# Mutating a minibinder against Rnk

The starting design is a helical minibinder that lies against the RNA polymerase-binding protein Rnk from Cytophagales, mainly through its second helix. All structures and binding effects here come from computation, not experiment.

Target (possibly a single domain): MNTLIISRLDYQRLQQWIGRAKTDFNFSNNQTNEILRTVNEATLLDPADMPADVVTMNSRVRLTYPESNHTLEVQLVYPELANIEKKRISIFAPLAVAILGCRQGTLTKMNTPNGTVTIKIEEVIYQPEAAGHMAL

Starting design: SMPEAQLEALRELYERFRRLSDSLSEDDVLLFEIVAAGRAWNFDGFEEEADEETAEEFDRVFREFMEAVRRLKEELRRR

Predicted structure:
Amino acid sequence: MNTLIISRLDYQRLQQWIGRAKTDFNFSNNQTNEILRTVNEATLLDPADMPADVVTMNSRVRLTYPESNHTLEVQLVYPELANIEKKRISIFAPLAVAILGCRQGTLTKMNTPNGTVTIKIEEVIYQPEAAGHMAL
Amino acid sequence: SMPEAQLEALRELYERFRRLSDSLSEDDVLLFEIVAAGRAWNFDGFEEEADEETAEEFDRVFREFMEAVRRLKEELRRR
């Protein structure tokens, strides 16, 4: 199991969204439990100390699906900014939960009704922390 | 209700997929597939709250959506 790294700012924001999840955004226990496990198992760092190759909130990342060799670029966002046409996925989508806090080059798994899908973090293209965009 | 909201969210995603299908790249199609699979996973979390009609309709829409995804993938490979 890979060690996950989440900024203290992202941790605080995620806890607020998890607290609202069931009433405000119709999230299931499956979603809530997956996110809680991720954030509670992660190493927390201040935003300024985040390694540049970690997937953080608002990061843009390139993913590879080793089983099909397909590639996908997405940006992780909080729910209000989700827009599939702009490739912005909500943190509460299983894909986002699977990759948040992972380092570039690692493999992770996303849950689906038909089993798990393996995903490789091919490249962290944009990380707000590394770009100095700490207010995001 | 929450199960019905999940069904409507899937319908809206599928309608957007259909509307945009002529302009979607392989990457776009994969993203729609992944997001749709995620909604199916989330709907399983509402399984006890859904009545039979809502659950059956969700399954029907999801299967139709995945078939449309499969067909478009085949078309894009032939280009």

On helix 2, binder L31, F32 and V35 gather around target I84, while binder D28 forms a salt bridge with target K87. Farther along, binder W41 hydrogen-bonds to target E34, and binder F46 covers the target's N26–S28 loop. Helix 1 reaches target N26, I84 and E85.

All mutations are in the binder. Each design is built from and compared with the best so far, called the incumbent.

## D27E/F46D

Problem: How does D27E/F46D, in helix 2, compare with the start?

Solution: It ranks far better and becomes the incumbent. Binder D27 only grazed the target, but the longer E27 reaches target L72, hydrogen-bonds to the E73 backbone and forms a salt bridge with K87. Binder D46 replaces phenylalanine's packing with hydrogen bonds to target S28 and the N29 and N30 backbone, plausibly suiting this polar stretch. Either mutation could drive the gain.

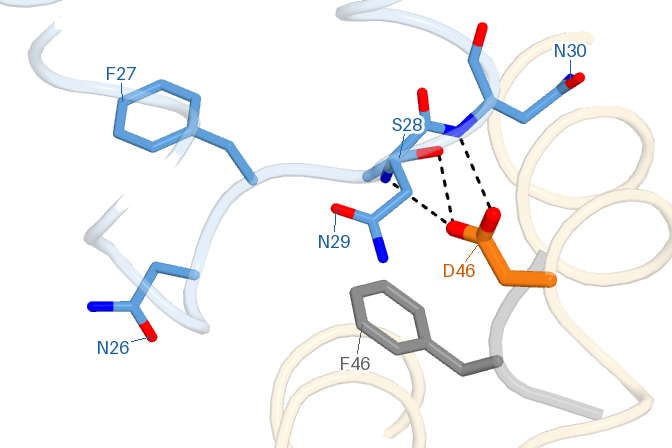
F46D beside target N26–N30, with the old side chain gray, the new one orange and target residues blue. Dashes in these pictures mark polar contacts in a single prediction; the text goes by what most predictions agree on, which may be fewer bonds.

## L30F/W41Y

Problem: What does L30F/W41Y do in helix 2?

Solution: It is predicted to strengthen binding and is carried forward. Binder L30 had only marginal contact, whereas F30 settles against target Y65, H70 and L72, a likely home for an aromatic ring. Binder Y41 keeps tryptophan's contact with target N111–P113 and adds hydrogen bonds to E34 and N111.

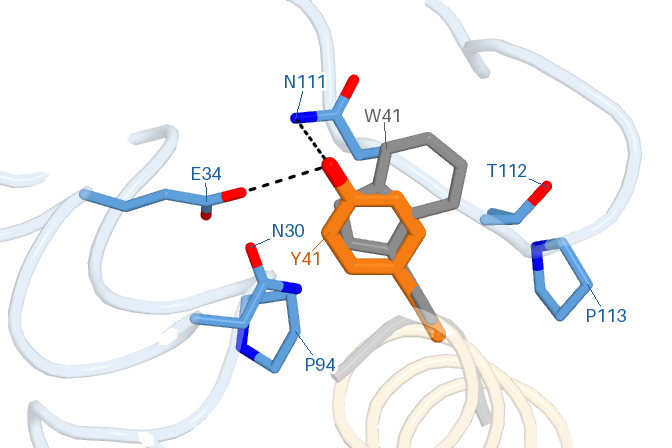
W41Y with target E34, N111, T112 and P113.

## F30I/Y41I

Problem: How does F30I/Y41I fare at the same positions?

Solution: It is expected to be a much weaker binder and is dropped. Binder I30 keeps target H70 but loses Y65 and L72. Binder I41 still touches target N111–P113, without tyrosine's hydrogen bonds. Short, branched side chains may cover these surfaces less well than rings.

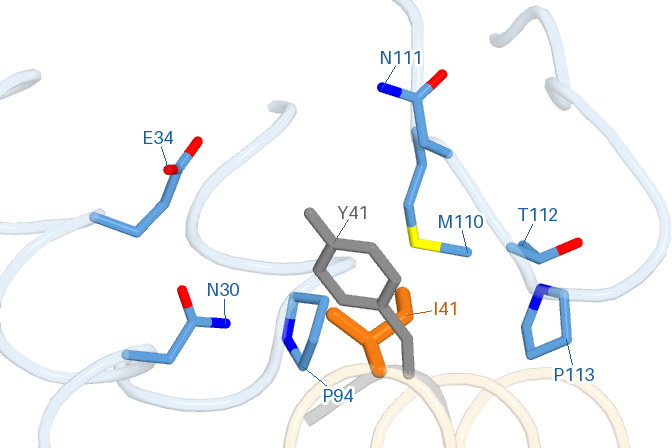
Y41I with target E34, N111, T112 and P113.

## M2P/R16I/N42L

Problem: What follows from M2P/R16I/N42L, spanning helices 1 and 2?

Solution: The design ranks better and takes over as incumbent. Binder P2 lies along target N26–S28, near where methionine sat. Binder I16 rests on target I84 and E85, which arginine had come to touch only lightly. Binder L42 retains target Q31 and P94, gives up S28 and gains a backbone hydrogen bond to N30. Added nonpolar contact may help, though no mutation is isolated.

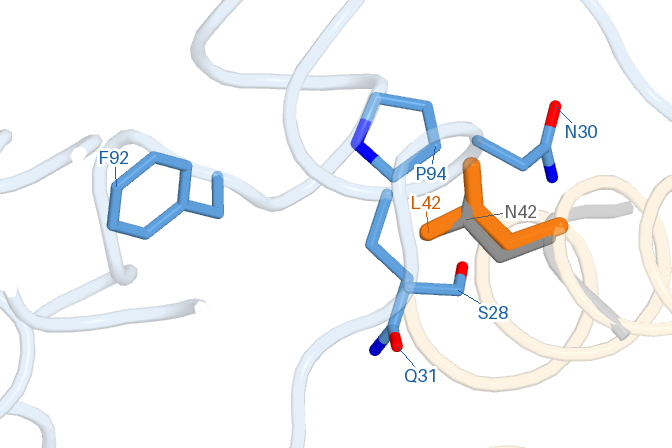
N42L with target S28, N30, Q31 and P94.

## F32T/V35P

Problem: What is the effect of F32T/V35P, midway along helix 2?

Solution: It ranks far worse and is discarded. Binder F32 and V35 both leaned on target I84, and the mutant cannot be placed reliably. Threonine offers less nonpolar surface, and proline may distort the helix.

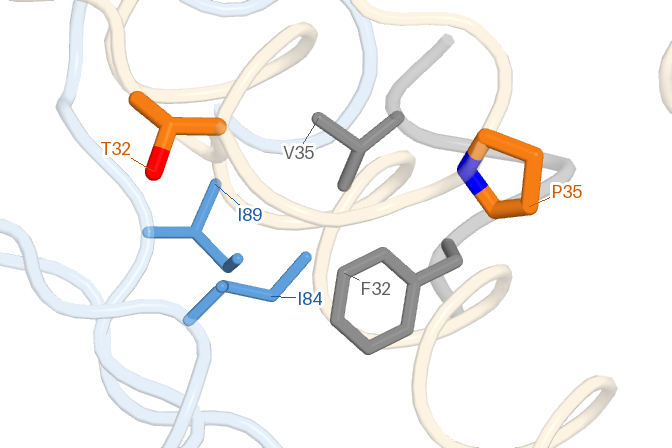
F32T/V35P laid onto the earlier pose, with target I84 and I89.

## L20N/V35I/A37P

Problem: Where does L20N/V35I/A37P, in both helices, rank?

Solution: It ranks far worse, so the incumbent stays. Binder N20 trades packing against target E85 for a hydrogen bond, and binder I35 extends from target I84 to I89 and L95. Binder P37 weakens alanine's contact with target T112. Proline lacks the backbone NH that a helix uses, which may outweigh the new contacts.

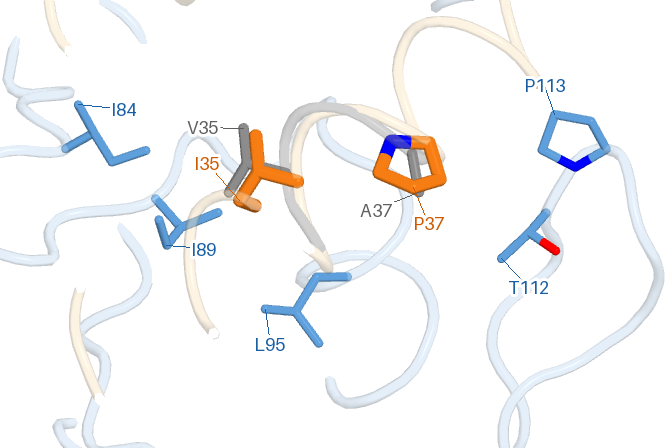
V35I and A37P with target I84, I89, L95, T112 and P113.

## G38A/Y41Q

Problem: How does G38A/Y41Q affect helix 2?

Solution: It is predicted to be strongly deleterious and is not kept. Binder A38 meets target P94 and M110, which glycine hardly reached. Binder Q41 stays against target N111 and T112 but loses the hydrogen bonds to E34 and N111. The missing ring or crowding by the new methyl could be responsible.

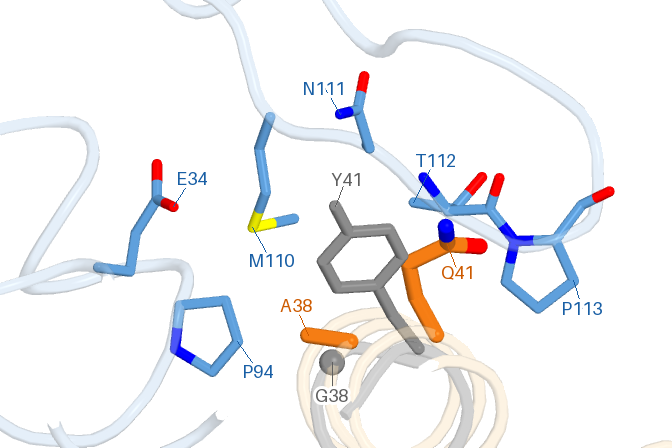
G38A/Y41Q with target E34, P94, M110, N111 and T112.

## F32Y/Y41F

Problem: What happens with F32Y/Y41F, which adds one hydroxyl to helix 2 and removes another?

Solution: The design is predicted to bind far worse and is set aside. Binder F32 lay against target I84, and binder Y41 hydrogen-bonded to target E34 and N111. With no dependable model of the new complex, contacts cannot show which change matters.

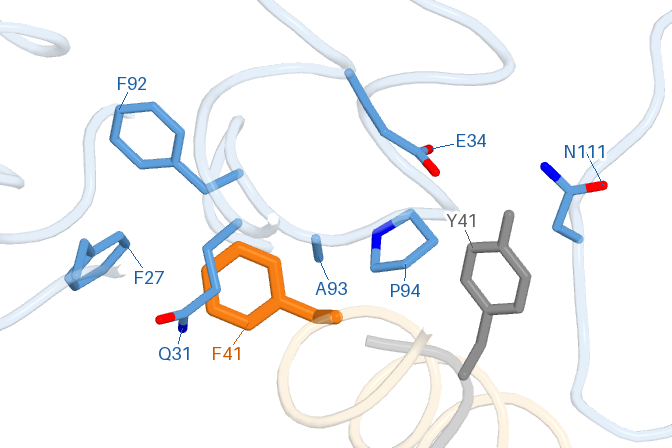
Y41F laid onto the earlier pose, with target E34, P94 and N111.

## D44W/D46N

Problem: What comes of D44W/D46N, late in helix 2?

Solution: It is predicted to be neutral, leaving the incumbent in place. Binder D44 brushed target P113, and tryptophan finds no lasting partner. Binder N46 loses the hydrogen bond to target S28 and only skims N30, suggesting that neither this bond nor aspartate's charge is essential.

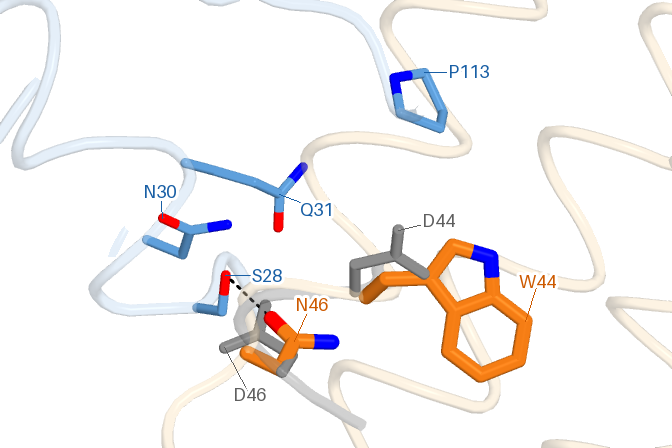
D44W/D46N with target S28, N30, Q31 and P113.

## L20V/L31S

Problem: How does L20V/L31S, with one mutation in each helix, compare?

Solution: It is predicted to weaken binding greatly and is dropped. Binder V20 loses target E85, binder S31 loses target L72, I84 and K87, and the binder shifts position. Small, polar serine probably cannot fill the largely nonpolar space that leucine occupied.

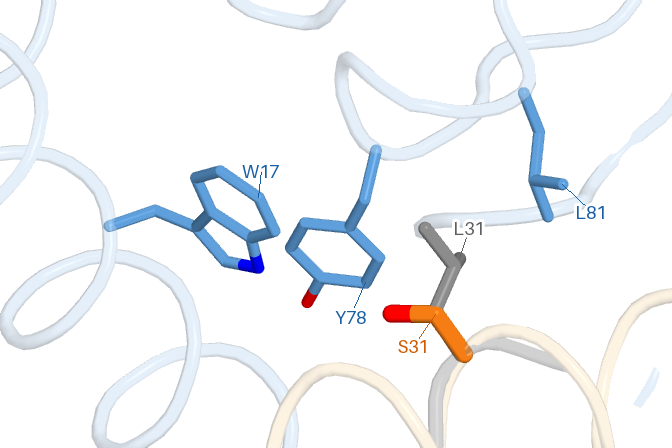
L31S with the old binder laid onto the new pose, showing target W17, Y78 and L81.

## P2K/E27Y/F32R

Problem: What does P2K/E27Y/F32R do across the two helices?

Solution: It ranks far worse and is not adopted. No trustworthy placement emerges to replace binder P2 on target N26–S28, binder E27 on target K87 and binder F32 on target I84. Tyrosine cannot form the salt bridge, and arginine would put a charge beside a nonpolar residue; either might hurt.

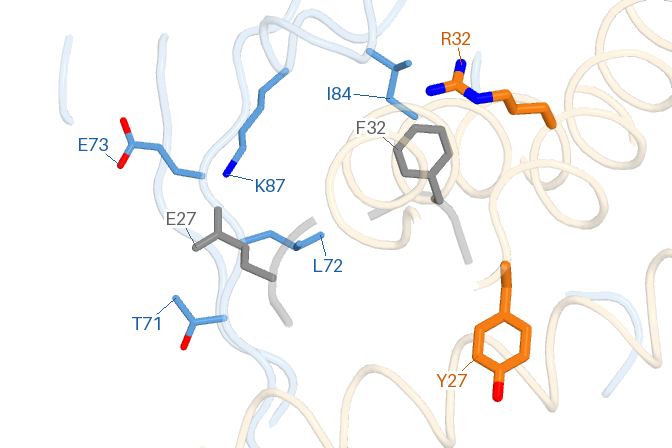
E27Y and F32R laid onto the earlier pose, with target L72, E73, I84 and K87.

## E27L/V35Y

Problem: How does helix 2 respond to E27L/V35Y?

Solution: A much weaker binder is expected, and the incumbent remains. The mutant's position is uncertain. Leucine cannot reproduce binder E27's polar bonds to target K87 and the E73 backbone, while tyrosine may be too large for binder V35's place beside target I84.

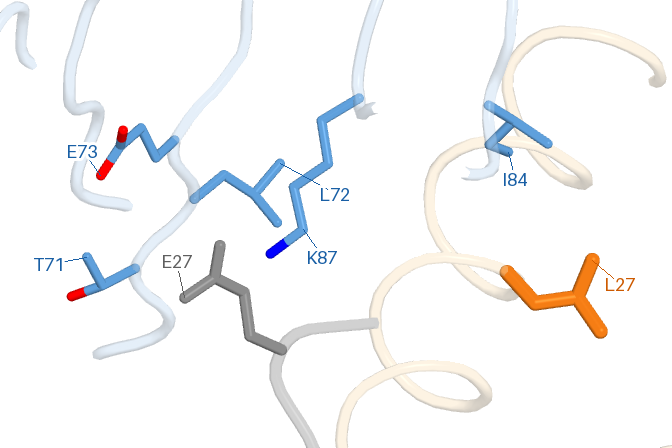
E27L laid onto the earlier pose, with target L72, E73 and K87.

## Y41F/D44S

Problem: What results from Y41F/D44S in helix 2?

Solution: The pair is predicted to be neutral and is not carried forward. Binder F41 stays against target N111 and T112 without tyrosine's hydrogen bonds, and binder S44 loses a faint contact with target P113. The ring therefore seems to matter more than its hydroxyl, which points to F32Y as the likelier liability in F32Y/Y41F.

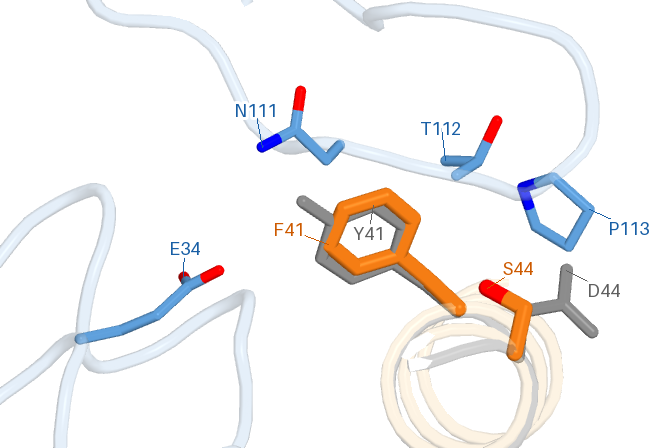
Y41F/D44S with target E34, N111, T112 and P113.

## F30W/L42S

Problem: Where does F30W/L42S, in helix 2, stand?

Solution: It ranks worse and is discarded. Binder W30 fails to hold phenylalanine's contacts with target Y65, H70 and L72, perhaps because it is too bulky. Binder S42 loses target Q31 and the backbone hydrogen bond to N30, and only grazes P94.

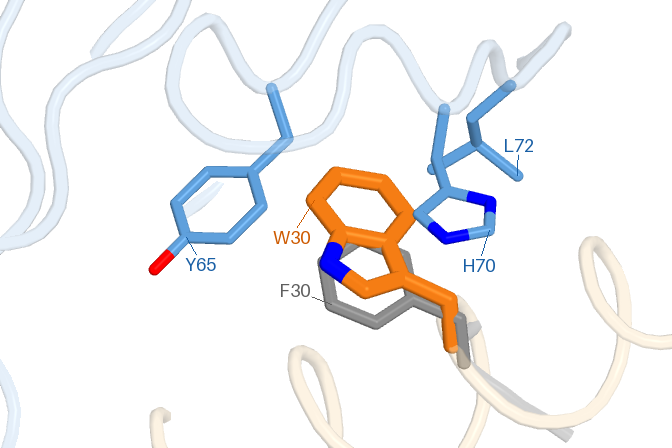
F30W with target Y65, H70 and L72.

## P2L/Y41L

Problem: What is the effect of P2L/Y41L, in helices 1 and 2?

Solution: It is predicted to bind far worse, so the incumbent holds. Binder L2 keeps proline's contacts with target N26–S28. Binder L41 keeps target N111 and gains P94, but loses T112 and the hydrogen bonds. This again suggests a preference for a ring, although binder E27 also loses its bond to the target E73 backbone.

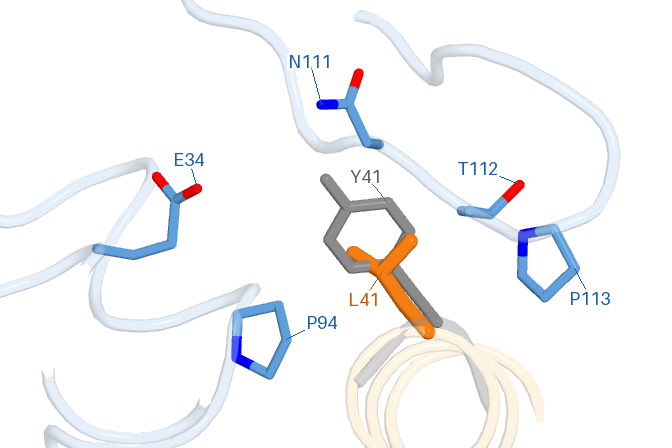
Y41L with target E34, P94, N111 and T112.

## I16Y/F30Q

Problem: How does I16Y/F30Q, with one mutation per helix, fare?

Solution: It is predicted to be strongly deleterious and is dropped. The complex cannot be modelled with confidence. Tyrosine may crowd binder I16's site at target I84 and E85, and polar glutamine is probably a poor substitute for binder F30 against target Y65, H70 and L72.

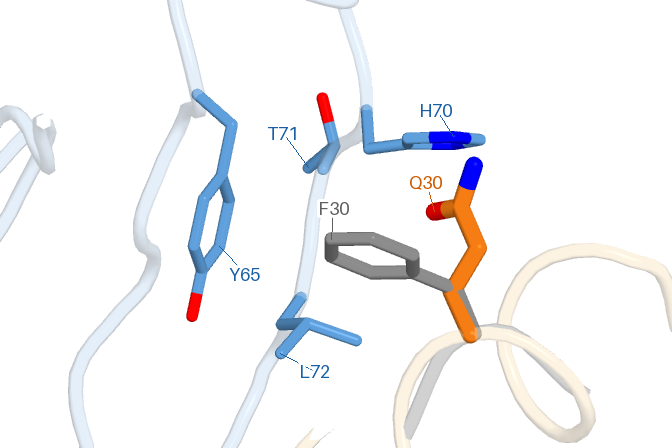
F30Q laid onto the earlier pose, with target Y65, H70 and L72.

## I34V/E47R

Problem: What does I34V/E47R change in helix 2?

Solution: It is predicted to be beneficial and becomes the incumbent. Binder I34 touched target Y65, whereas the smaller V34 meets L95 and M110, possibly fitting this nonpolar patch better. Position 47 makes no stable target contact before or after, so contacts cannot explain any contribution it makes.

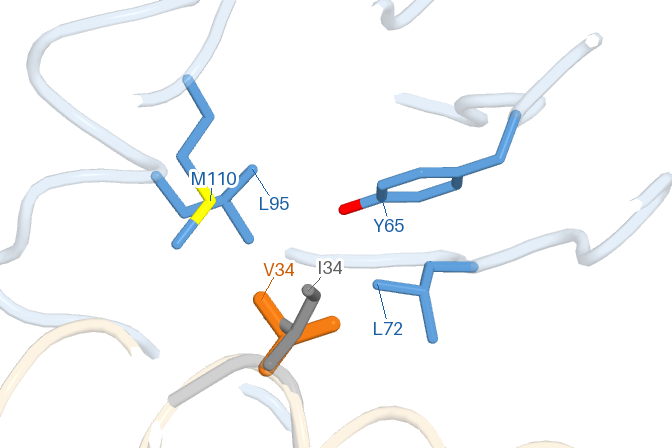
I34V with target Y65, L72, L95 and M110.

## The final design

The best design carries M2P/R16I/D27E/L30F/I34V/W41Y/N42L/F46D/E47R. It ranks far better than the start, and its interface is predicted with confidence.

Final sequence: SPPEAQLEALRELYEIFRRLSDSLSEEDVFLFEVVAAGRAYLFDGDREEADEETAEEFDRVFREFMEAVRRLKEELRRR

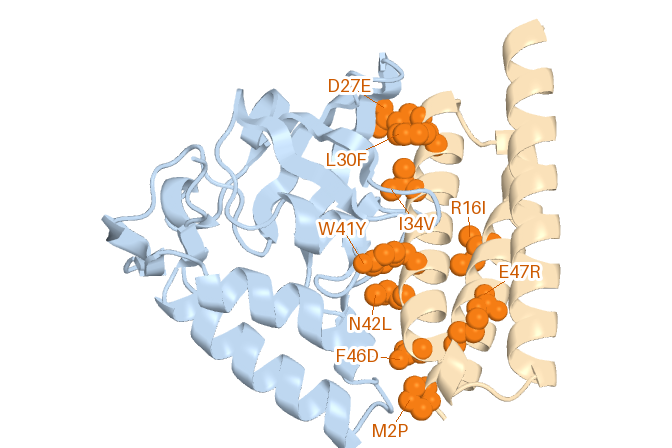
The final complex, with the target pale blue, the binder pale orange and side chains that differ from the start as orange spheres.

## What Rnk wants from a binder

Because mutations come in groups, these preferences are inferences. The predictions favor a nonpolar core on helix 2: binder F30 against target Y65, H70 and L72; binder L31, F32 and V35 around target I84; and binder V34 against target L95 and M110. Binder position 41 appears to need a single aromatic ring, tyrosine or phenylalanine, beside target N111 and T112.

Around this core, they favor glutamate at binder 27 to reach target K87, leucine at binder 42 beside target P94, and a small polar residue at binder 46 near target S28. On helix 1, binder P2 supports the target's N26–S28 loop, while binder I16 and L20 meet target E85. Binder position 44 seems tolerant.

The predictions argue against proline within helix 2, polar replacements at binder 30–32, extra bulk such as tryptophan at 30 or tyrosine at 35, and losing the acid at 27 or the ring at 41.